# Varying a minibinder against bacterial cytochrome C

Target, bacterial cytochrome C: MTFAAFLLAAPTLSAAADEVTYRKQIRPLFEERCASCHGADAPYLGDFKEKKEEYVENDIGPRMDTYADLIFFIGWPDTGAIMRRLDDGKSTKDGKPGNMNEYLGDDDQERQKNLNVFKAWVGEDAWKLKRWKARGDVPGATKEEISKMKLKY

Starting binder: SEEAMKKAEELIESVAKNSDKFPFGSEEEKRNVIQYFAQSLRQLVLNAKVMSKEQSEQIGKLLQEDALDKYPKSKKTIELLFRLGGIV

A model of the two together, with the target as the first chain:
């Protein structure tokens, strides 16, 4: 009986929290908070780019509802787009949240919780807030940046 | 590189033009599988210089796993395309 307290599942819960994966955490979160604009009814990136202004005016973005399409906006070639747009802005020069932060939840607590899920998935040390200086001038990920990314499936 | 990207786009175009020669699970899956293949190949080529061989192989396997999960009726074609593209 006494050693049963040492077998509490708390360590396993901590390990589960350290193992944020696309399938278990990101995909359901994406479906709940993002898919209305970025899901199966959104255009693939190539088609989106051909009519970008039209789609943006109708609150439609590029399709991101697959692992491939989502990680495109983390390290290839729109490096850090997900990070910049979801970030809460607390560590940035202007202090302003990204334009997609508001969709992470209905209140600050929910938004922060869901942001932390994305940060844990990408990797805390890989959460880079690079900014493009002009349209089409998105720097690629460096070897060091890629080495820090988790992006577990 | 420009040459690797050009070869990747040529392969993507060839697959799209010859799509009737591959056994897809449905017409809807055909379009989606080809797009997934194209996106996967482009990403690996664009980032080839900043990923190790081991990272590229790992990412390629995860990309295939996700494609198989989303489009299970096209399993054989997904596996073929991912091998043809060198993704896995």
């Amino acid at each position: 009986m006494t050693f049963a307290a040492f077998l509490l599942a708390a360590p396993t819960l901590s390990a589960a929290a350290d193992e944020v994966t696309y399938r278990k955490q990101i995909r359901p979160l994406f479906e709940e908070r993002c898919a209305s604009c970025h899901g199966a009814d959104a255009p693939y990136l190539g088609d989106f780019k051909e009519k970008k202004e039209e789609y943006v005016e109708n609150d439609i973005g590029p399709r991101m509802d697959t692992y491939a399409d989502l990680i495109f906006f983390i390290g290839w070639p729109d490096t850090g787009a997900i990070m910049r747009r979801l970030d809460d802005g607390k560590s940035t020069k202007d202090g302003k949240p990204g334009n997609m932060n508001e969709y992470l939840g209905d209140d600050d607590q929910e938004r922060q919780k869901n942001l932390n899920v994305f940060k844990a998935w990408v990797g805390e040390d890989a959460w880079k807030l690079k900014r493009w200086k002009a349209r089409g001038d998105v720097p690629g990920a460096t070897k060091e940046e890629i080495s820090k990314m988790k992006l577990k499936y | 590189s420009e040459e690797a990207m050009k070869k990747a786009e040529e392969l993507i175009e060839s697959v799209a033009k010859n799509s009737d020669k591959f056994p897809f699970g449905s017409e809807e899956e055909k379009r989606n599988v080809i797009q997934y293949f194209a996106q996967s190949l482009r990403q690996l080529v664009l980032n080839a210089k900043v990923m190790s061989k081991e990272q590229s192989e790992q990412i390629g396997k995860l990309l295939q796993e996700d494609a198989l999960d989303k489009y299970p009726k096209s399993k054989k074609t997904i596996e073929l395309l991912f091998r043809l593209g060198g993704i896995v």

All structures and effects here come from comparing computer predictions of the complex, not from measurements.

Round 1. What does R31V, in the binder's second helix, do to the starting design? Result: It is predicted to weaken binding greatly. R31 rests against target Y44 and forms a salt bridge with target D47. Valine is short and uncharged, so it probably supplies neither interaction, though the variant cannot be placed reliably on the target. The starting design remains the parent sequence, on which the next change is made.

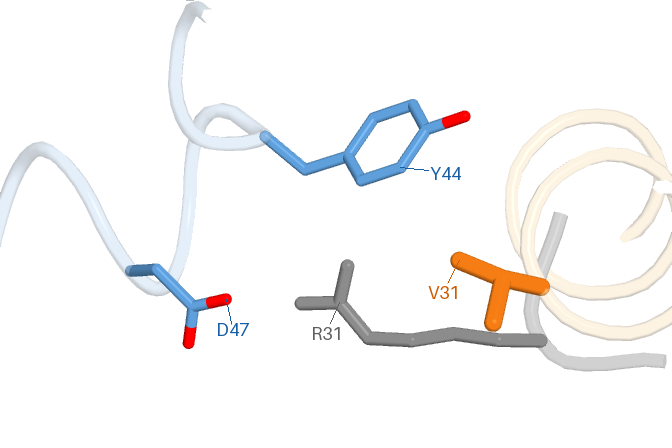
R31V beside target Y44 and D47, with the old side chain gray, the new one orange and target residues blue. The close-ups each come from a single predicted structure, whose polar contacts are dashed; the text follows the consensus of the predictions, so the two can differ.

Round 2. How does N32L+V50I, at two points along helix 2, fare? Result: This variant is predicted to bind much more weakly, and is dropped. In the parent sequence, N32 hydrogen-bonds to target Y44, while V50 lies against target T142, K143 and I146. Leucine cannot make that bond and isoleucine may crowd its neighbours, but the new arrangement is uncertain and either change could be responsible.

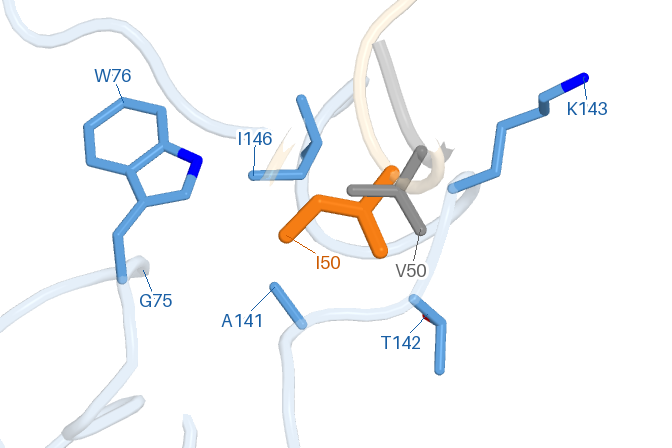
V50I overlaid on the parent pose, near target T142, K143 and I146.

Round 3. What about M51I, in the loop after helix 2? Result: A large predicted loss, so M51 stays. The methionine only grazes target I146, and the variant has no dependable bound position. So faint a contact does not explain the outcome.

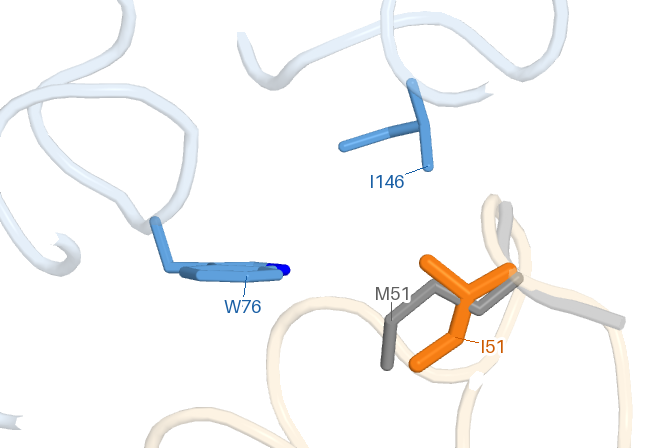
M51I overlaid on the parent pose, with target W76 and I146.

Round 4. What happens with D66T, in helix 3? Result: Predicted binding is far weaker, and D66 is retained. This aspartate forms a salt bridge with target R27, hydrogen-bonds to target Y153 and the backbone of target Y67, and nestles against both tyrosines. The variant's contacts are uncertain, but neutral, branched threonine probably cannot reproduce a network built around a carboxylate.

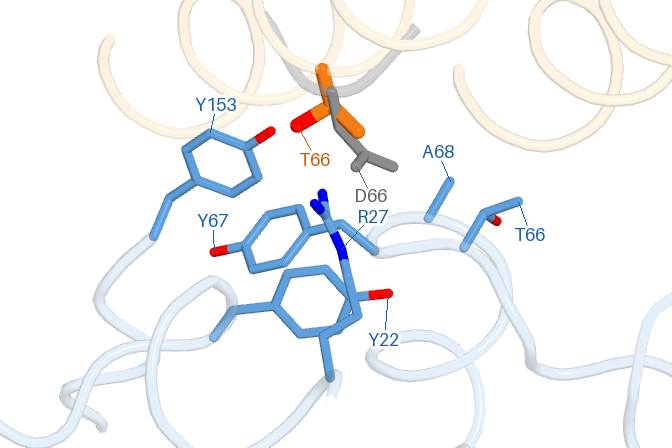
D66T overlaid on the parent pose, among target R27, Y67 and Y153.

Round 5. What comes of N47F+D66F, which puts a ring on each of helices 2 and 3? Result: The pair is predicted to weaken binding sharply, and is set aside. Binder N47 normally leans on target W76, while D66 holds the polar network around target R27. No reliable complex emerges. Losing the carboxylate is a plausible cause, although this round cannot separate the two changes.

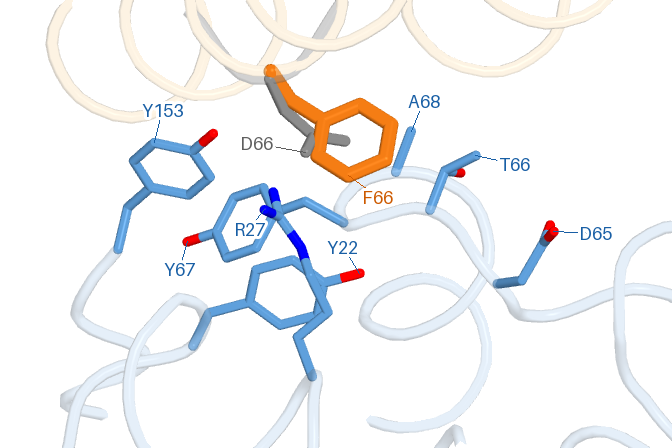
D66F overlaid on the parent pose, near target R27, Y67 and Y153.

Round 6. How does N32L+E65D, spanning the same two helices, compare? Result: It brings a large predicted loss, and the parent sequence stands. Leucine gives up binder N32's hydrogen bond to target Y44, and aspartate shortens the side chain that E65 lays against target Y153. Either could matter, and the modelled placement is too uncertain to say which.

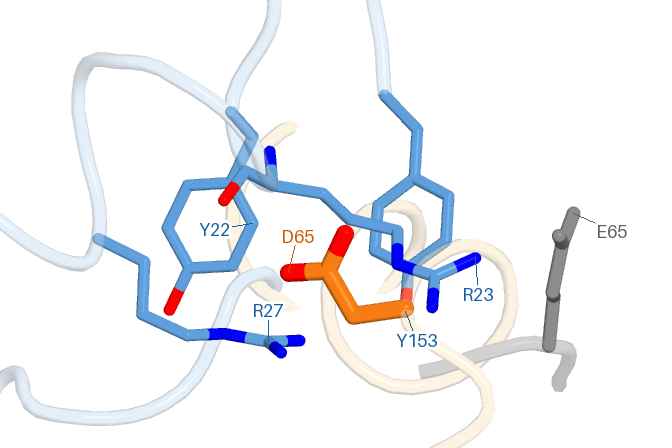
E65D overlaid on the parent pose, with target Y22, R23, R27 and Y153.

Round 7. What is the effect of N47M alone, in helix 2? Result: The binder is predicted to bind much more weakly, so N47 stays. Methionine still touches target W76, as asparagine does, but contacts elsewhere disappear. Binder N32 loses its hydrogen bond to target Y44, binder Y36 loses its bond to the target A68 backbone, and binder Q39 comes away from target F72. The longer side chain may shift how the whole helix sits.

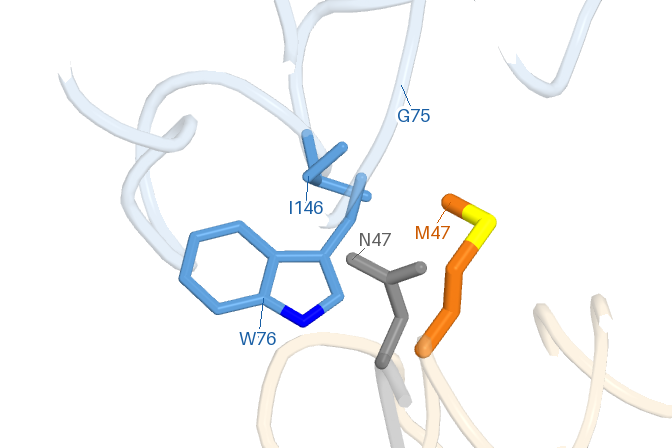
N47M beside target G75, W76 and I146.

Round 8. Where does N32V+Y36V, on neighbouring turns of helix 2, lead? Result: To a steep predicted loss, and neither change is kept. Binder Y36 covers target T66 and A68 and hydrogen-bonds to the A68 backbone, while binder N32 bonds to target Y44. Valine side chains offer no hydrogen bonds and little reach, which may be why the variant finds no clear seat.

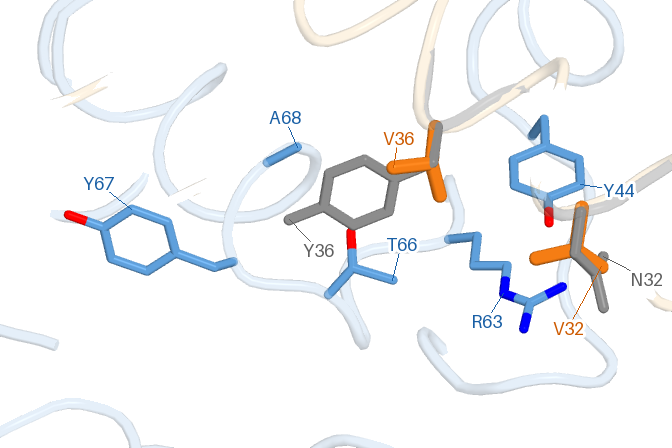
Y36V and N32V overlaid on the parent pose, near target Y44, T66 and A68.

Round 9. What does Q39I do in the middle of helix 2? Result: It is predicted to strengthen binding, and joins the parent sequence. Glutamine touches target A68 and F72 and hydrogen-bonds to target D69. Isoleucine gives up that bond and fits against all three residues. A hydrophobic side chain seems to suit the alanine methyl group and phenylalanine ring well enough to outweigh the lost bond.

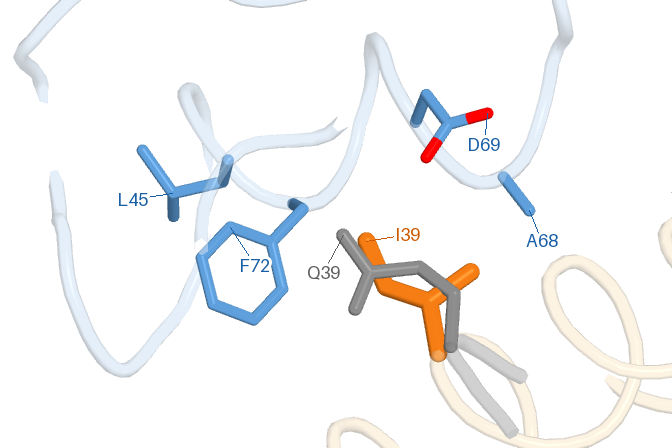
Q39I among target L45, A68, D69 and F72.

Round 10. How does D66F behave as a single change to the new parent sequence? Result: Binding is predicted to be far weaker, and D66 remains. Phenylalanine can neither pair with target R27 nor hydrogen-bond to target Y67 and Y153, and the variant's position is unresolved. Together with round 4, this suggests the site prefers a compact acidic group, despite its aromatic neighbours.

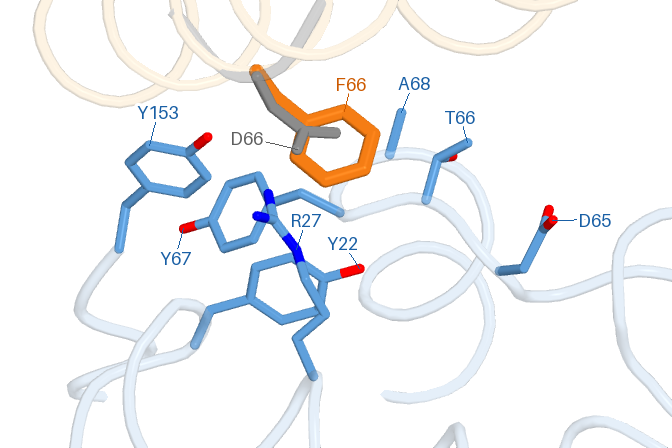
D66F overlaid on the parent pose, with target Y22, R27, Y67 and Y153.

Round 11. What follows from I39N, back in helix 2? Result: A large predicted loss, so I39 carries forward. The isoleucine's contacts with target A68, D69 and F72 give way to an uncertain complex. Asparagine is polar and shorter than glutamine, so it may lack both isoleucine's hydrophobic surface and glutamine's reach.

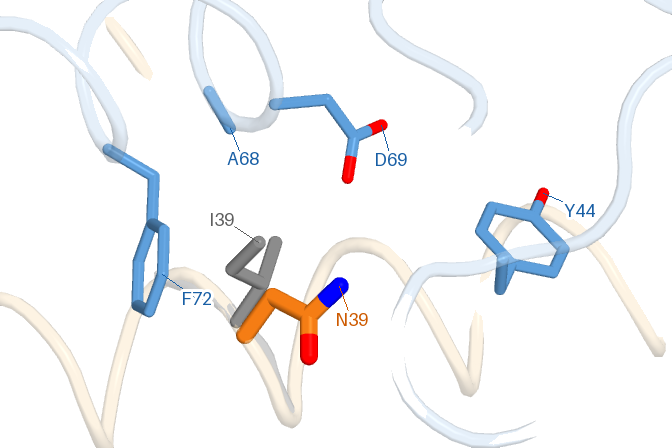
I39N overlaid on the parent pose, near target A68, D69 and F72.

Round 12. How does Q35F+I59V, in helices 2 and 3, turn out? Result: It is predicted to bind far more weakly, and is discarded. Binder Q35 sits against target Y44, whereas I59 only brushes target Y67 and I71. The ring might crowd Y44, or the smaller valine might loosen the binder's own packing, but there is no trustworthy structure to settle it.

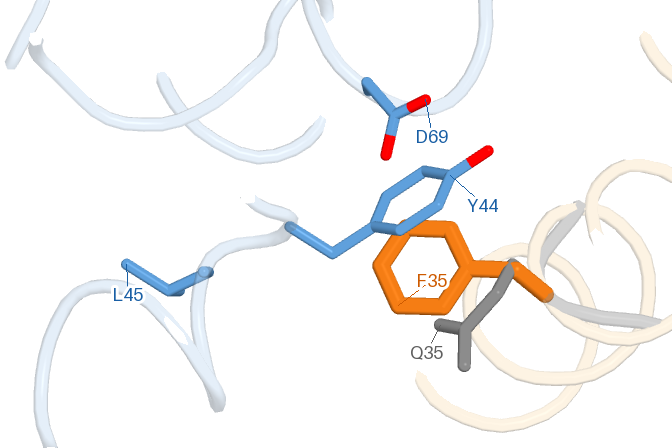
Q35F overlaid on the parent pose, with target Y44, L45 and D69.

Round 13. What about N32I+N47W, both in helix 2? Result: The pair is predicted to weaken binding greatly, leaving the parent sequence as it is. Isoleucine cannot keep the hydrogen bond to target Y44, and tryptophan adds considerable bulk beside target W76. The new contacts are unclear and neither change is isolated, though crowding at binder position 47 would fit rounds 5 and 7.

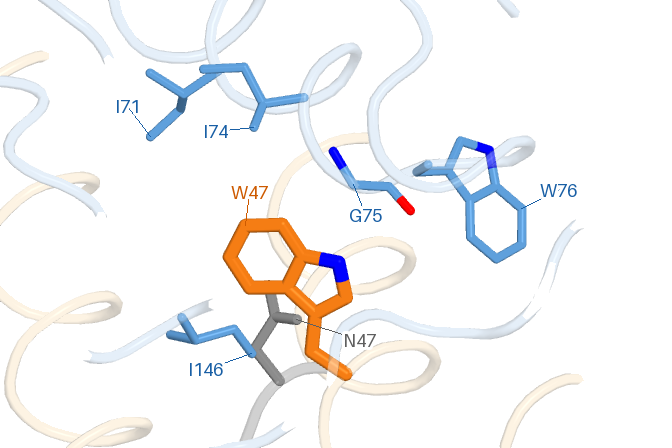
N47W among target I71, I74, G75, W76 and I146.

Round 14. What happens with Q43F+L62G, in helices 2 and 3? Result: The variant is predicted to bind more tightly, and becomes the parent sequence. F43 gives up glutamine's hydrogen bonds to the target backbone at A68 and F72, keeps contact with target I71 and F72, and reaches target M149. G62 barely meets target Y67 and Y153, where leucine rests directly. Elsewhere, binder L46, N47 and M51 gain contacts with target F72, G75 and M149, respectively. Binder V50 leaves target T142, and hydrogen bonds from binder D66 to target Y153 and from binder K70 to the target D65 backbone disappear. A ring filling a hydrophobic patch is a plausible explanation, but glycine may also let the helices settle differently, so the credit belongs to the pair.

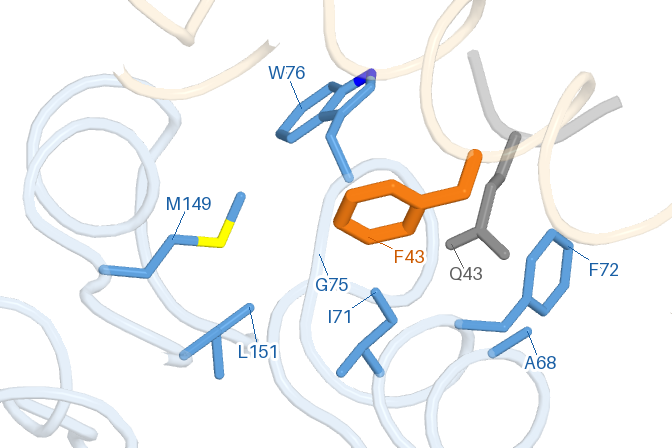
Q43F with target A68, I71, F72 and M149.

Round 15. What does N32Q+K70R, in helices 2 and 3, do? Result: Predicted binding is essentially unchanged, and the parent sequence is kept. Q32 loses the hydrogen bond to target Y44 and only skims Y44 and R63. R70 touches target T66, as lysine does, and adds hydrogen bonds to target Y22 and the target D65 backbone. It also brings positive charge close to target R27, whose salt bridge with binder D66 is lost. These gains and losses may cancel.

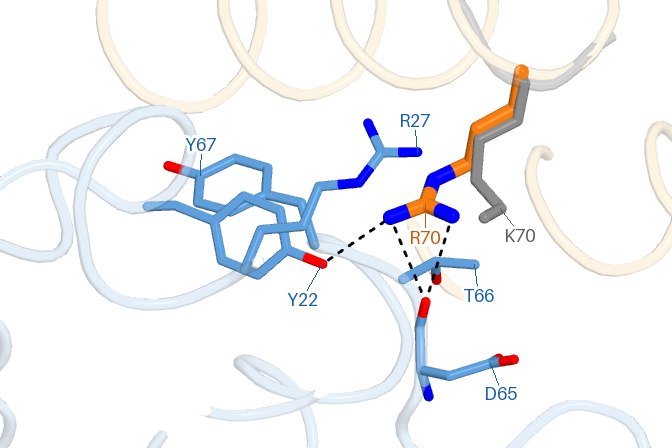
K70R among target Y22, R27, D65 and T66.

The best design carries Q39I+Q43F+L62G and is predicted to bind far more tightly than the start.

Final binder: SEEAMKKAEELIESVAKNSDKFPFGSEEEKRNVIQYFAISLRFLVLNAKVMSKEQSEQIGKGLQEDALDKYPKSKKTIELLFRLGGIV

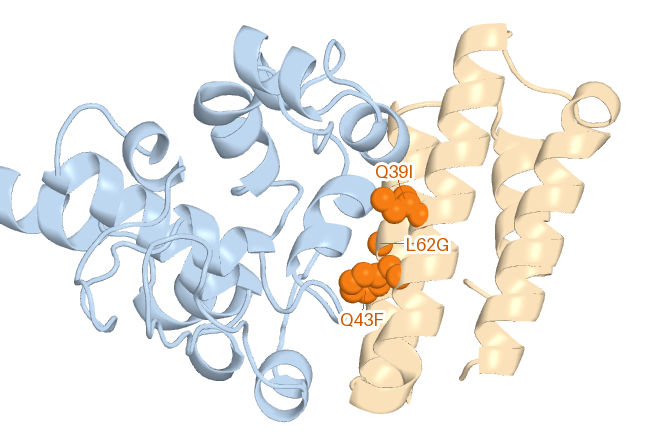
The final complex, with the target pale blue, the binder pale orange and side chains that differ from the start as orange spheres.

What does this target want from a binder? The predictions favor a hydrophobic centre on helix 2: isoleucine at 39 against target A68 and F72, and phenylalanine at 43, tested only alongside G62, against target I71, F72 and M149. Binder L46, V50 and M51 extend that surface.

Around this centre, they favor polar side chains of the right size. Binder D66 has the clearest support, pairing with target R27 alongside binder D69 and bonding to the target Y67 backbone. Binder N47 suits the target's G75 and W76 loop. Binder N32, Y36 and Q55 add hydrogen bonds, although their individual worth is untested.

The predictions argue against threonine or phenylalanine at binder position 66, asparagine at 39 and bulky hydrophobic residues at 47. They also disfavor R31V and M51I, the latter a reminder that a residue with little visible contact can still matter.